# Stepwise changes to a minibinder for a *Cerasicoccus* protein

The target is the putative ATP-dependent zinc protease domain-containing protein from *Cerasicoccus*.

Target sequence: MPAINKRNQHQPALIGWKETIDLPDWGIRNLVAKADTGAKSSAIDVRGIEMLPEGRVRFVIAADRKDKSLKQIIEADVVTESKVRSSNGILQQRVKVSTTLQIGRHKKKVTFSLVDRRSMICRAILGREALEGDFVVDSAQKYLHGKRRKPLLE

Starting minibinder: MSVVERGVEELIRLLKERLPKEYHKMIDEIYRYLKVRGPKDFDDFRDATYEYAEFALDDAHDEGLDPNLLDREIVEAVMEVIRSQ

A model of the two together, with the target as the first chain:
Amino acid sequence: MPAINKRNQHQPALIGWKETIDLPDWGIRNLVAKADTGAKSSAIDVRGIEMLPEGRVRFVIAADRKDKSLKQIIEADVVTESKVRSSNGILQQRVKVSTTLQIGRHKKKVTFSLVDRRSMICRAILGREALEGDFVVDSAQKYLHGKRRKPLLE
Amino acid sequence: MSVVERGVEELIRLLKERLPKEYHKMIDEIYRYLKVRGPKDFDDFRDATYEYAEFALDDAHDEGLDPNLLDREIVEAVMEVIRSQ
Repeated sequence: MPAINKRNQHQPALIGWKETIDLPDWGIRNLVAKADTGAKSSAIDVRGIEMLPEGRVRFVIAADRKDKSLKQIIEADVVTESKVRSSNGILQQRVKVSTTLQIGRHKKKVTFSLVDRRSMICRAILGREALEGDFVVDSAQKYLHGKRRKPLLE
Repeated sequence: MSVVERGVEELIRLLKERLPKEYHKMIDEIYRYLKVRGPKDFDDFRDATYEYAEFALDDAHDEGLDPNLLDREIVEAVMEVIRSQ
């Protein structure tokens, strides 16, 4: 009964196909992420990936494109490290780390692939591993757990 | 006109050429944002474009258009402008 209640107490939360997320362990707030049910793994845009001793990694997340002072230098435990050969034959390192994901009042430990997404508008995606069991995606909605305010242009 | 300012003009031209007219309101808003924002170099140009593009994608969604099409076309046009420099 108690174990079932713990699982049932965490009812799946409805989220939009885009949400603002927080990564509180890393001091990241209001990052836009897409829910991507076509992806198994989540990914987040980082720079400066540096492998450290004892299974650790250092990297940088730019919290705001405009305010460069808001970048965060992060050190985390490596969950998975692999090298994959890209379509051009070059070995590329793939590093995964875990952190707390927060969407509204909902928190979950999730694993992110550290990737260079500088050529992408959206800097983060939430794959099935992040969504399963905890979130249901309504593809017609966005920002159900937070809002972004558009700058006035007139 | 600076090189970056010409890049902004080229971006808008490419987007209006490649996207149906239903998207042109959002493209015009990106243009107005970039004019006010005044990017200083092409790294800043990409950052500034993407700052507003996130909102333009939201508008596309709200208007029943295809935000993924707009996303792809913005990214492709931005990269093309940058590569031509």

Every structure and binding outcome described here was computed, and none was measured.

## 1. R46→Y + E54→P + I74→V

In the binder's third helix, R46 lay against target R118, while E54 formed a salt bridge with target R148 and touched I121. I74, in the fourth helix, also touched target I121.

The variant's predicted affinity came out behind that of the starting design, which remained the incumbent. Y46 added a hydrogen bond to target R47, and P54 and V74 still reached I121, but the R148 bridge was gone. Losing a negative charge and putting proline inside a helix are both plausible costs, though neither was isolated.

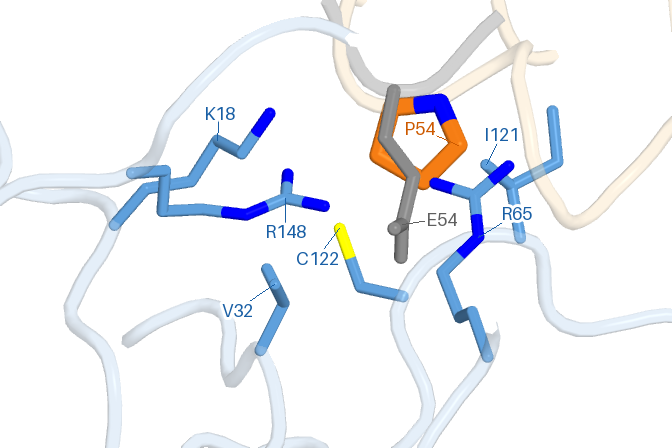
E54→P near target K18, I121 and R148, with the old side chain gray, the new one orange and target residues blue. Each close-up shows one of several predicted models, with close polar atoms joined by dashes; the text goes by what most predictions agree on, which may be fewer bonds.

## 2. V75→Y

Binder V75, in the fourth helix, rested on target I121.

All told, the variant was predicted to bind more weakly and was dropped. Y75 lay against target S119 instead, and binder D58 lost its packing against target Y143. The ring was probably too bulky to take over valine's nonpolar contact with I121.

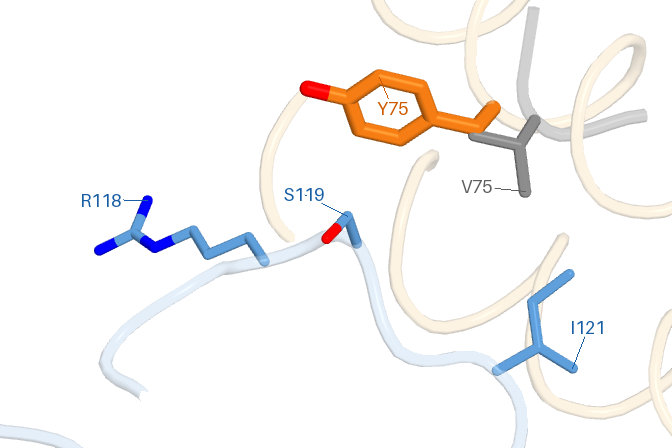
V75→Y beside target R118, S119 and I121.

## 3. E29→V + E54→A

E29, in the binder's second helix, paired with target K150 and touched L153. E54 linked target R148 and I121.

Together, these substitutions reduced predicted binding, and the incumbent stayed. V29 only grazed target L153, and A54 was left with a backbone hydrogen bond to target K18. Removing acids that faced basic residues likely hurt, although the share of each is unknown.

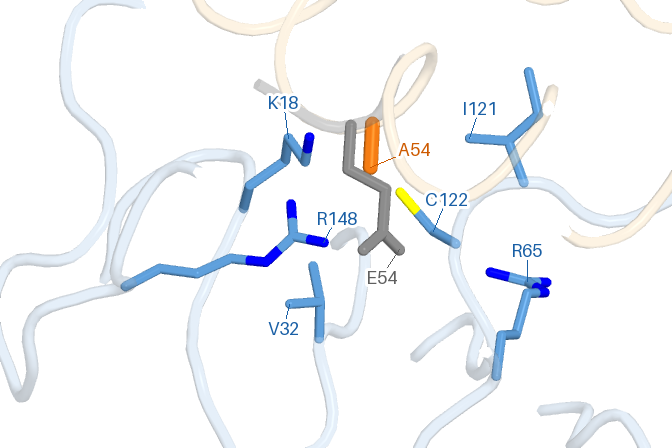
E54→A with target K18, I121 and R148.

## 4. D58→R

In the third helix, binder D58 formed a salt bridge with target K18, hydrogen-bonded to Y143, and nestled against K142 and Y143.

Predicted affinity fell far behind the incumbent's, and the variant could not be placed reliably on the target. Arginine presumably brought a long, positive side chain to a spot where the neighboring lysines favor a negative one.

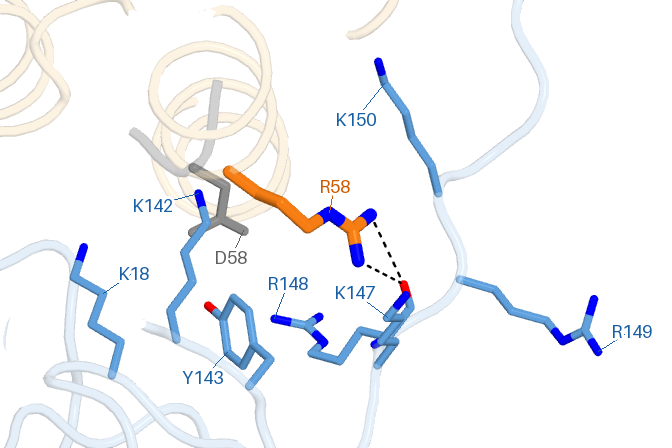
D58→R among target K18, K142, Y143 and R148.

## 5. G38→K + D47→E

Binder G38 sat in a loop with no lasting target contact. D47, in the third helix, paired with target K68.

The variant was predicted to bind about as well as the incumbent and was not adopted. K38 found no steady partner either. E47 switched to target R65, and binder R46 gained a hydrogen bond to the backbone of target R118. Trading one salt bridge for another may have left the balance unchanged.

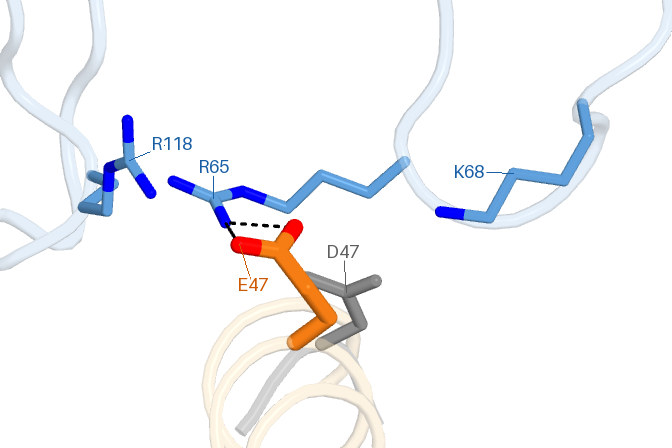
D47→E near target R65, K68 and R118.

## 6. A53→L + E54→M + D58→L

Along the binder's third helix, A53 and E54 touched target I121. E54 also paired with target R148, and D58 engaged target K18, K142 and Y143.

This combination sharply reduced predicted binding and left no trustworthy pose, so it was discarded. Greasy side chains could not replace the acids' salt bridges, and leucine may also have crowded the space that alanine had occupied.

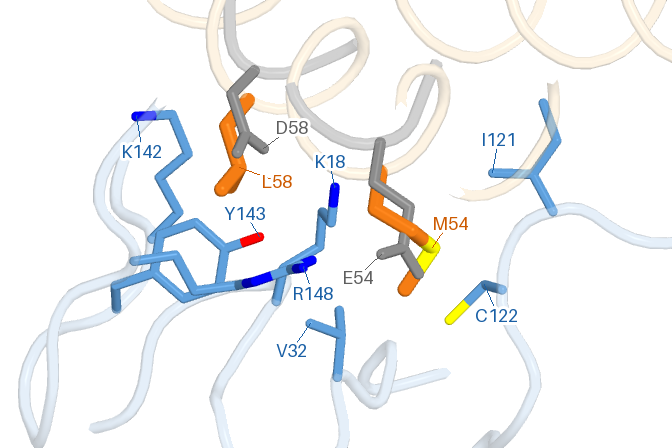
E54→M + D58→L overlaid on the earlier design's pose, near target K18, I121, Y143 and R148.

## 7. E51→P + L57→P

Binder E51 lay against target R65 and K66, and L57 against target I121. Both belonged to the third helix.

The variant came out far behind the incumbent in predicted affinity, with no convincing placement on the target. Proline lacks the backbone NH that a helix needs for hydrogen bonding, so this pair probably distorted the helix carrying most of the interface.

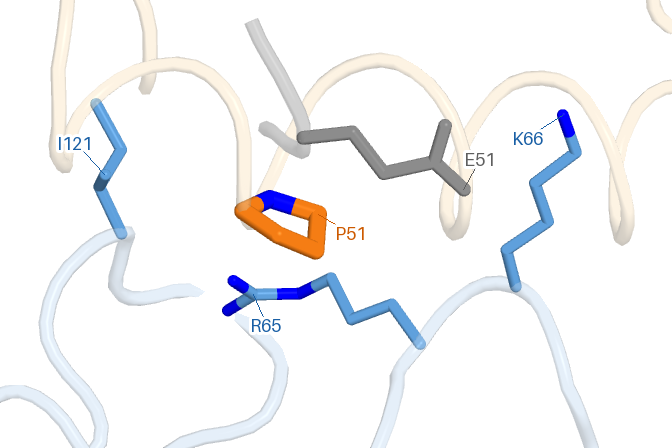
E51→P overlaid on the earlier design's pose, with target R65, K66 and I121.

## 8. E29→D + E54→K + I74→K

Binder E29 and E54 formed salt bridges with target K150 and R148, respectively, while E54 and I74 both touched target I121.

Overall, the variant was expected to bind far more weakly, and its position on the target was uncertain. It was set aside. The shorter aspartate kept its charge, so the lysines are likelier culprits: one reversed a charge near arginine, and the other charged a nonpolar contact.

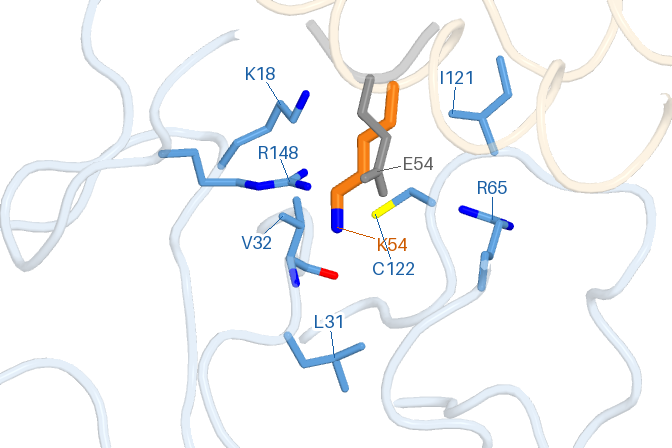
E54→K overlaid on the earlier design's pose, near target K18, R65, I121 and R148.

## 9. Y52→F

Y52, in the binder's third helix, lay along K150, P151 and L153 in the target's C-terminal tail.

Removing the hydroxyl did not appreciably alter predicted binding, and the incumbent kept its tyrosine. F52 touched the same residues, suggesting that the ring supplied this packing and the hydroxyl added little.

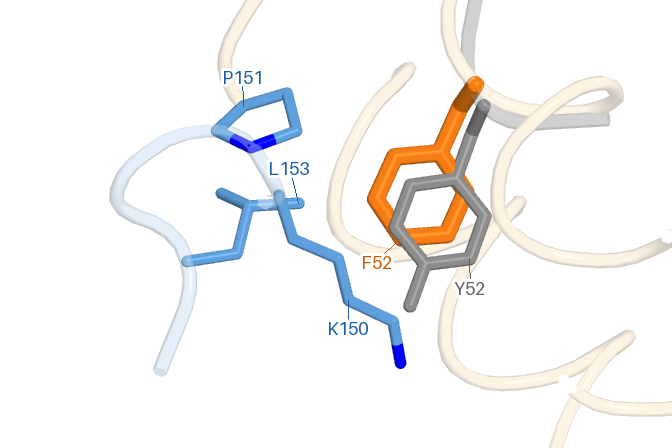
Y52→F against target K150, P151 and L153.

## 10. E54→F + F55→E + L57→W

In the binder's third helix, E54 contacted target R148 and I121, F55 covered the target stretch from R148 to P151, and L57 touched I121.

Predicted affinity landed far below the incumbent's, and no dependable pose emerged. Moving the acid along by one position sacrificed F55's broad packing surface, while large rings at 54 and 57 may have crowded the area around I121. Any of these could have contributed.

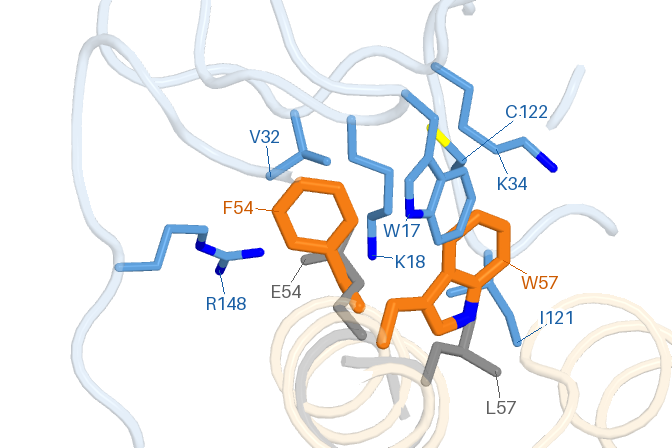
E54→F + L57→W overlaid on the earlier design's pose, near target W17, K18, K34 and I121.

## 11. E54→H + D71→E

Binder E54 bridged to target R148 beside I121. D71, in the fourth helix, paired with K34 on a target strand.

The variant was predicted to bind much more weakly and was rejected. Yet H54 touched target V32, I121 and C122 and hydrogen-bonded to K18, R65 and I121, while E71 kept K34 and reached I121. The R148 bridge disappeared, as did binder D58's packing on target Y143, but the contacts do not readily explain so large a drop.

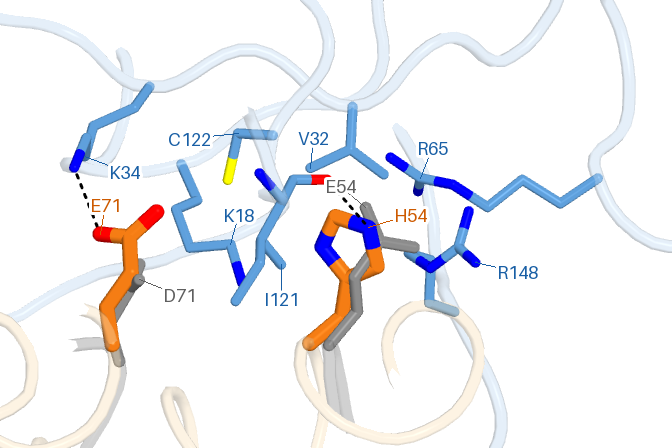
E54→H + D71→E with target K18, K34, R65, I121 and R148.

## 12. Y50→F

Y50, in the binder's third helix, packed against target R65, S119, M120 and I121 and hydrogen-bonded to the S119 backbone.

This substitution boosted predicted binding, and the variant became the incumbent. F50 kept the packing without the hydrogen bond, while binder R46 gained one to the backbone of target R118. A plain ring may suit this partly nonpolar site because burying a hydroxyl costs its interactions with water, which a hydrogen bond does not always repay.

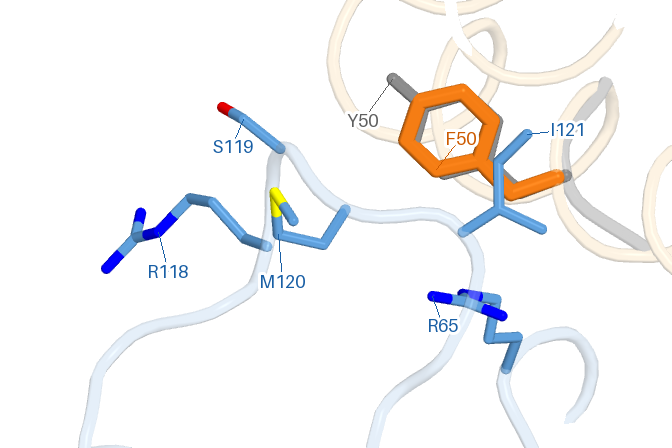
Y50→F beside target R65, S119, M120 and I121.

## 13. H61→F + M79→F

H61, late in the binder's third helix, touched target W17 and K142 and hydrogen-bonded to the A140 backbone. M79, in the fourth helix, only brushed target S119.

Predicted affinity came out roughly even, so neither substitution was kept. F61 lay against target W17, A140, Q141 and K142, and F79 settled on S119. Extra packing may have offset the hydrogen bonds lost at binder positions 61 and 46.

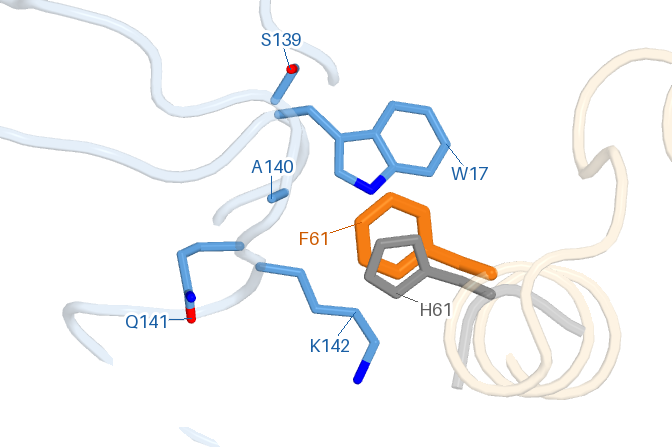
H61→F with target W17, A140, Q141 and K142.

## 14. V36→K + D47→E + V75→I

Binder V36, in the second helix, grazed target E154. D47 now had only slight contact with target R65 and K68, and V75 rested on target I121.

The variant was predicted to bind more strongly, and all three substitutions entered the new incumbent. K36 merely skimmed target L152, E47 paired with R65, and I75 reached M120 as well as I121. Binder E54 lost its bridge to target R148. Isoleucine's modest extra bulk plausibly improved the nonpolar fit, but no substitution can take sole credit.

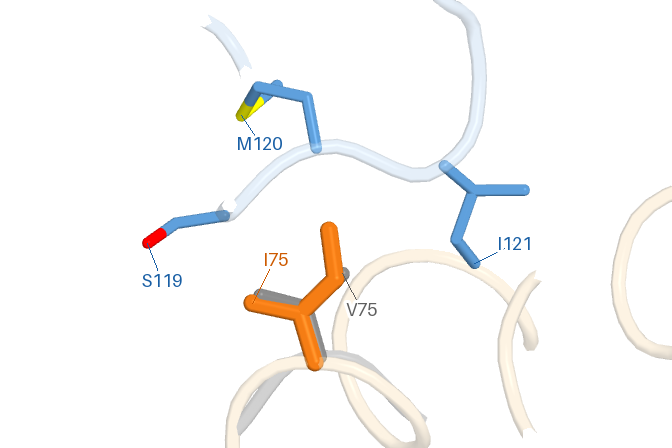
V75→I near target S119, M120 and I121.

## 15. Y52→E + E54→D + F55→Y

Binder Y52 and F55 both lay on the target's tail around K150 and P151, while E54 touched target V32 and I121.

These substitutions left predicted binding essentially unchanged and were not carried forward. E52 formed salt bridges with target K66 and K150, and D54 with K18 and R148. Y55 retained much of the tail packing and hydrogen-bonded to target D64. However, Y52's packing was gone, and binder E29 and D59 lost their bridges to K150, so gains and losses may have cancelled.

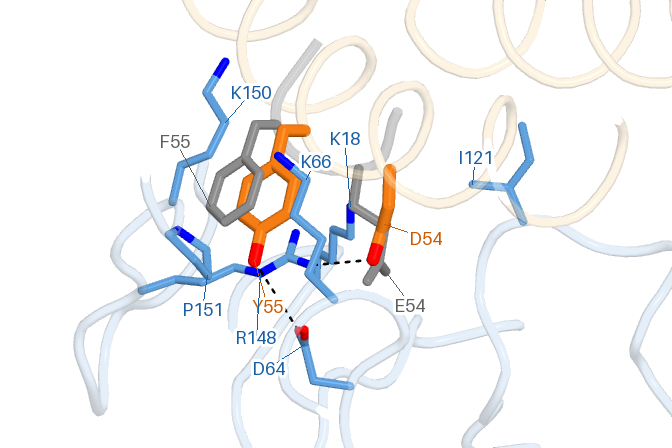
F55→Y + E54→D with target K18, D64, K66, R148 and K150.

## 16. D71→E

In the binder's fourth helix, D71 still paired with target K34.

Predicted affinity dropped far behind the incumbent's, and aspartate stayed. E71 preserved the salt bridge, binder E54 regained target R148, and binder I75 lost target M120. These shifts hardly explain the size of the loss. Still, one extra methylene was enough, so this substitution may also have contributed in step 11.

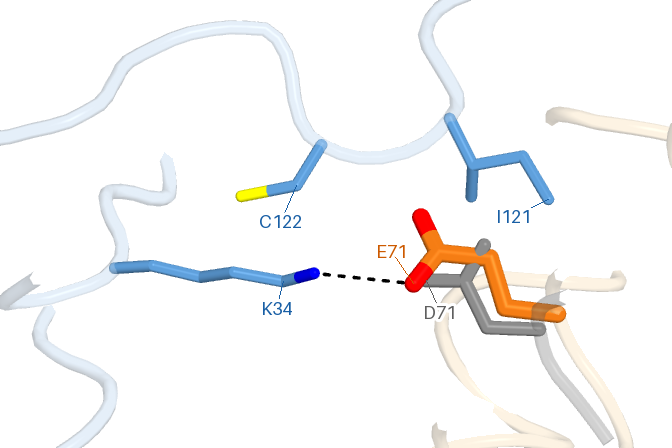
D71→E near target K34, I121 and C122.

## 17. E47→D + L57→F

In the binder's third helix, E47 paired with target R65 and L57 touched target I121.

Taken together, the changes gave far weaker predicted binding and were dropped. D47 returned to target K68, while F57 left I121 for W17, K18 and K34. Binder H61 lost target A140 and K142, and binder P67 lost W17. Since earlier incumbents tolerated D47, the likelier cause is the ring at 57 disturbing its neighbors.

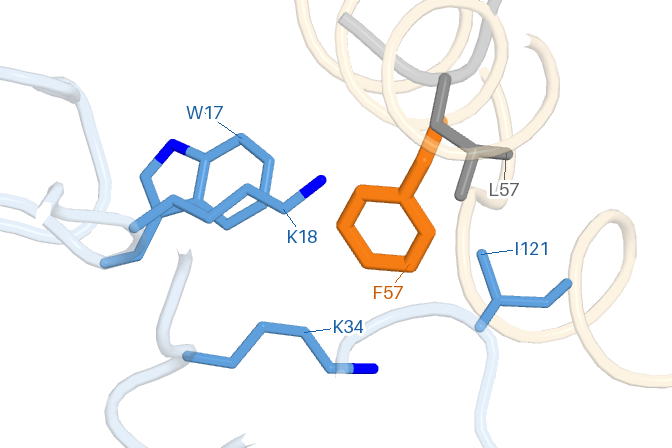
L57→F among target W17, K18, K34 and I121.

## 18. H61→R

Binder H61 touched target W17 and K142 and hydrogen-bonded to W17 and the A140 backbone.

Arginine greatly reduced predicted binding, leaving the incumbent in place. R61 retained only the W17 packing, while binder D58 and P67 lost packing on target Y143 and W17, respectively. Phenylalanine had been tolerated in step 13, so the trouble was probably a flexible positive side chain beside K142, more than the missing hydrogen bonds.

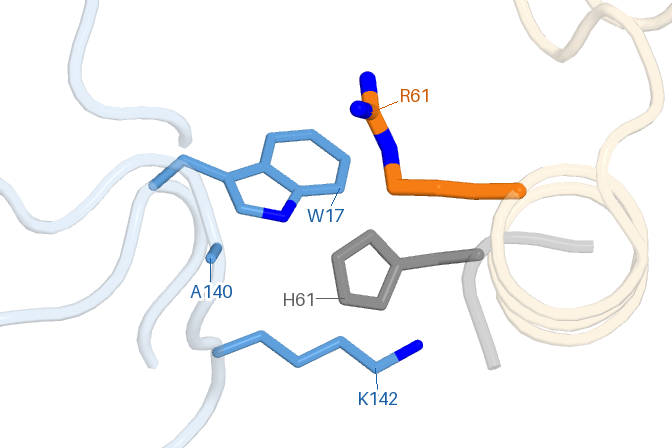
H61→R with target W17, A140 and K142.

## 19. K36→P + P67→E

K36, in the binder's second helix, skimmed target L152. P67, in the fourth helix, lay against target W17.

The variant came out ahead in predicted affinity and became the incumbent. P36 packed against target E154, and neighboring binder R37 hydrogen-bonded to the backbone of target K66. E67 only grazed W17, and the bridge between binder D71 and target K34 was lost, as was H61's bond to target A140. Proline may have reshaped the end of its helix, or the more negative charge may have suited this basic surface; the two were not separated.

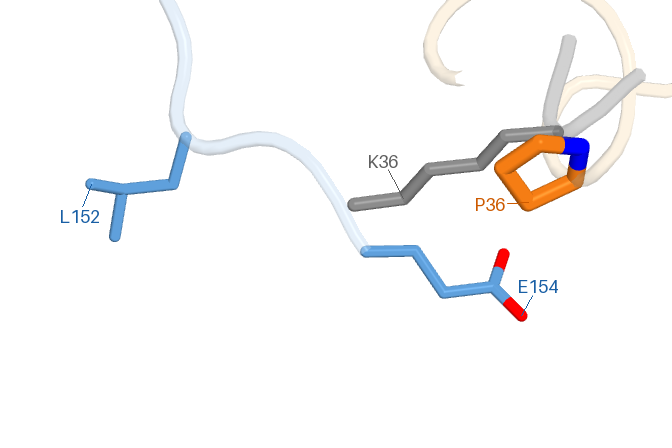
K36→P beside target L152 and E154.

## What this target wants from a binder

The best design overall came from step 19. It differed from the start by V36→P + D47→E + Y50→F + P67→E + V75→I, had a confidently modelled interface, and was predicted to bind far more strongly.

Final minibinder: MSVVERGVEELIRLLKERLPKEYHKMIDEIYRYLKPRGPKDFDDFREATFEYAEFALDDAHDEGLDENLLDREIIEAVMEVIRSQ

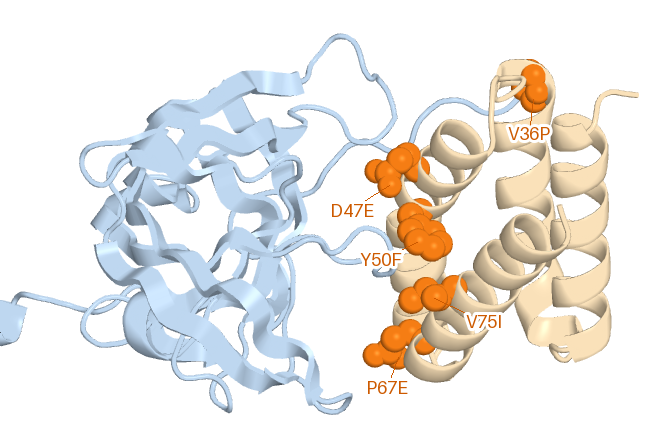
The final complex, with the target pale blue, the binder pale orange and side chains that differ from the start as orange spheres.

The predictions favor an intact third helix presenting a nonpolar patch flanked by acids. Binder F50, A53, L57, I74 and I75 gathered around target I121. Phenylalanine was preferred to tyrosine at 50, and compact aliphatic side chains appeared to suit the rest. Aromatics at 52 and 55 covered the target's tail around P151, although 52 accepted glutamate alongside other changes. At 61, a histidine or phenylalanine ring fitted against target W17.

They also favor negative charge facing the target's lysines and arginines: binder E47 by R65, an acid at 54 and D58 by K18, D58 and D62 by K142, and E29 and D59 by K150. Individual pairings shifted between designs, so complementary charge seemed to matter more than any one bridge.

The predictions argue against arginine at 58 or 61, tyrosine at 75 and glutamate at 71, each tested alone. Combined substitutions also caution against removing the acid at 54, putting large rings at 57, or placing proline within the third helix.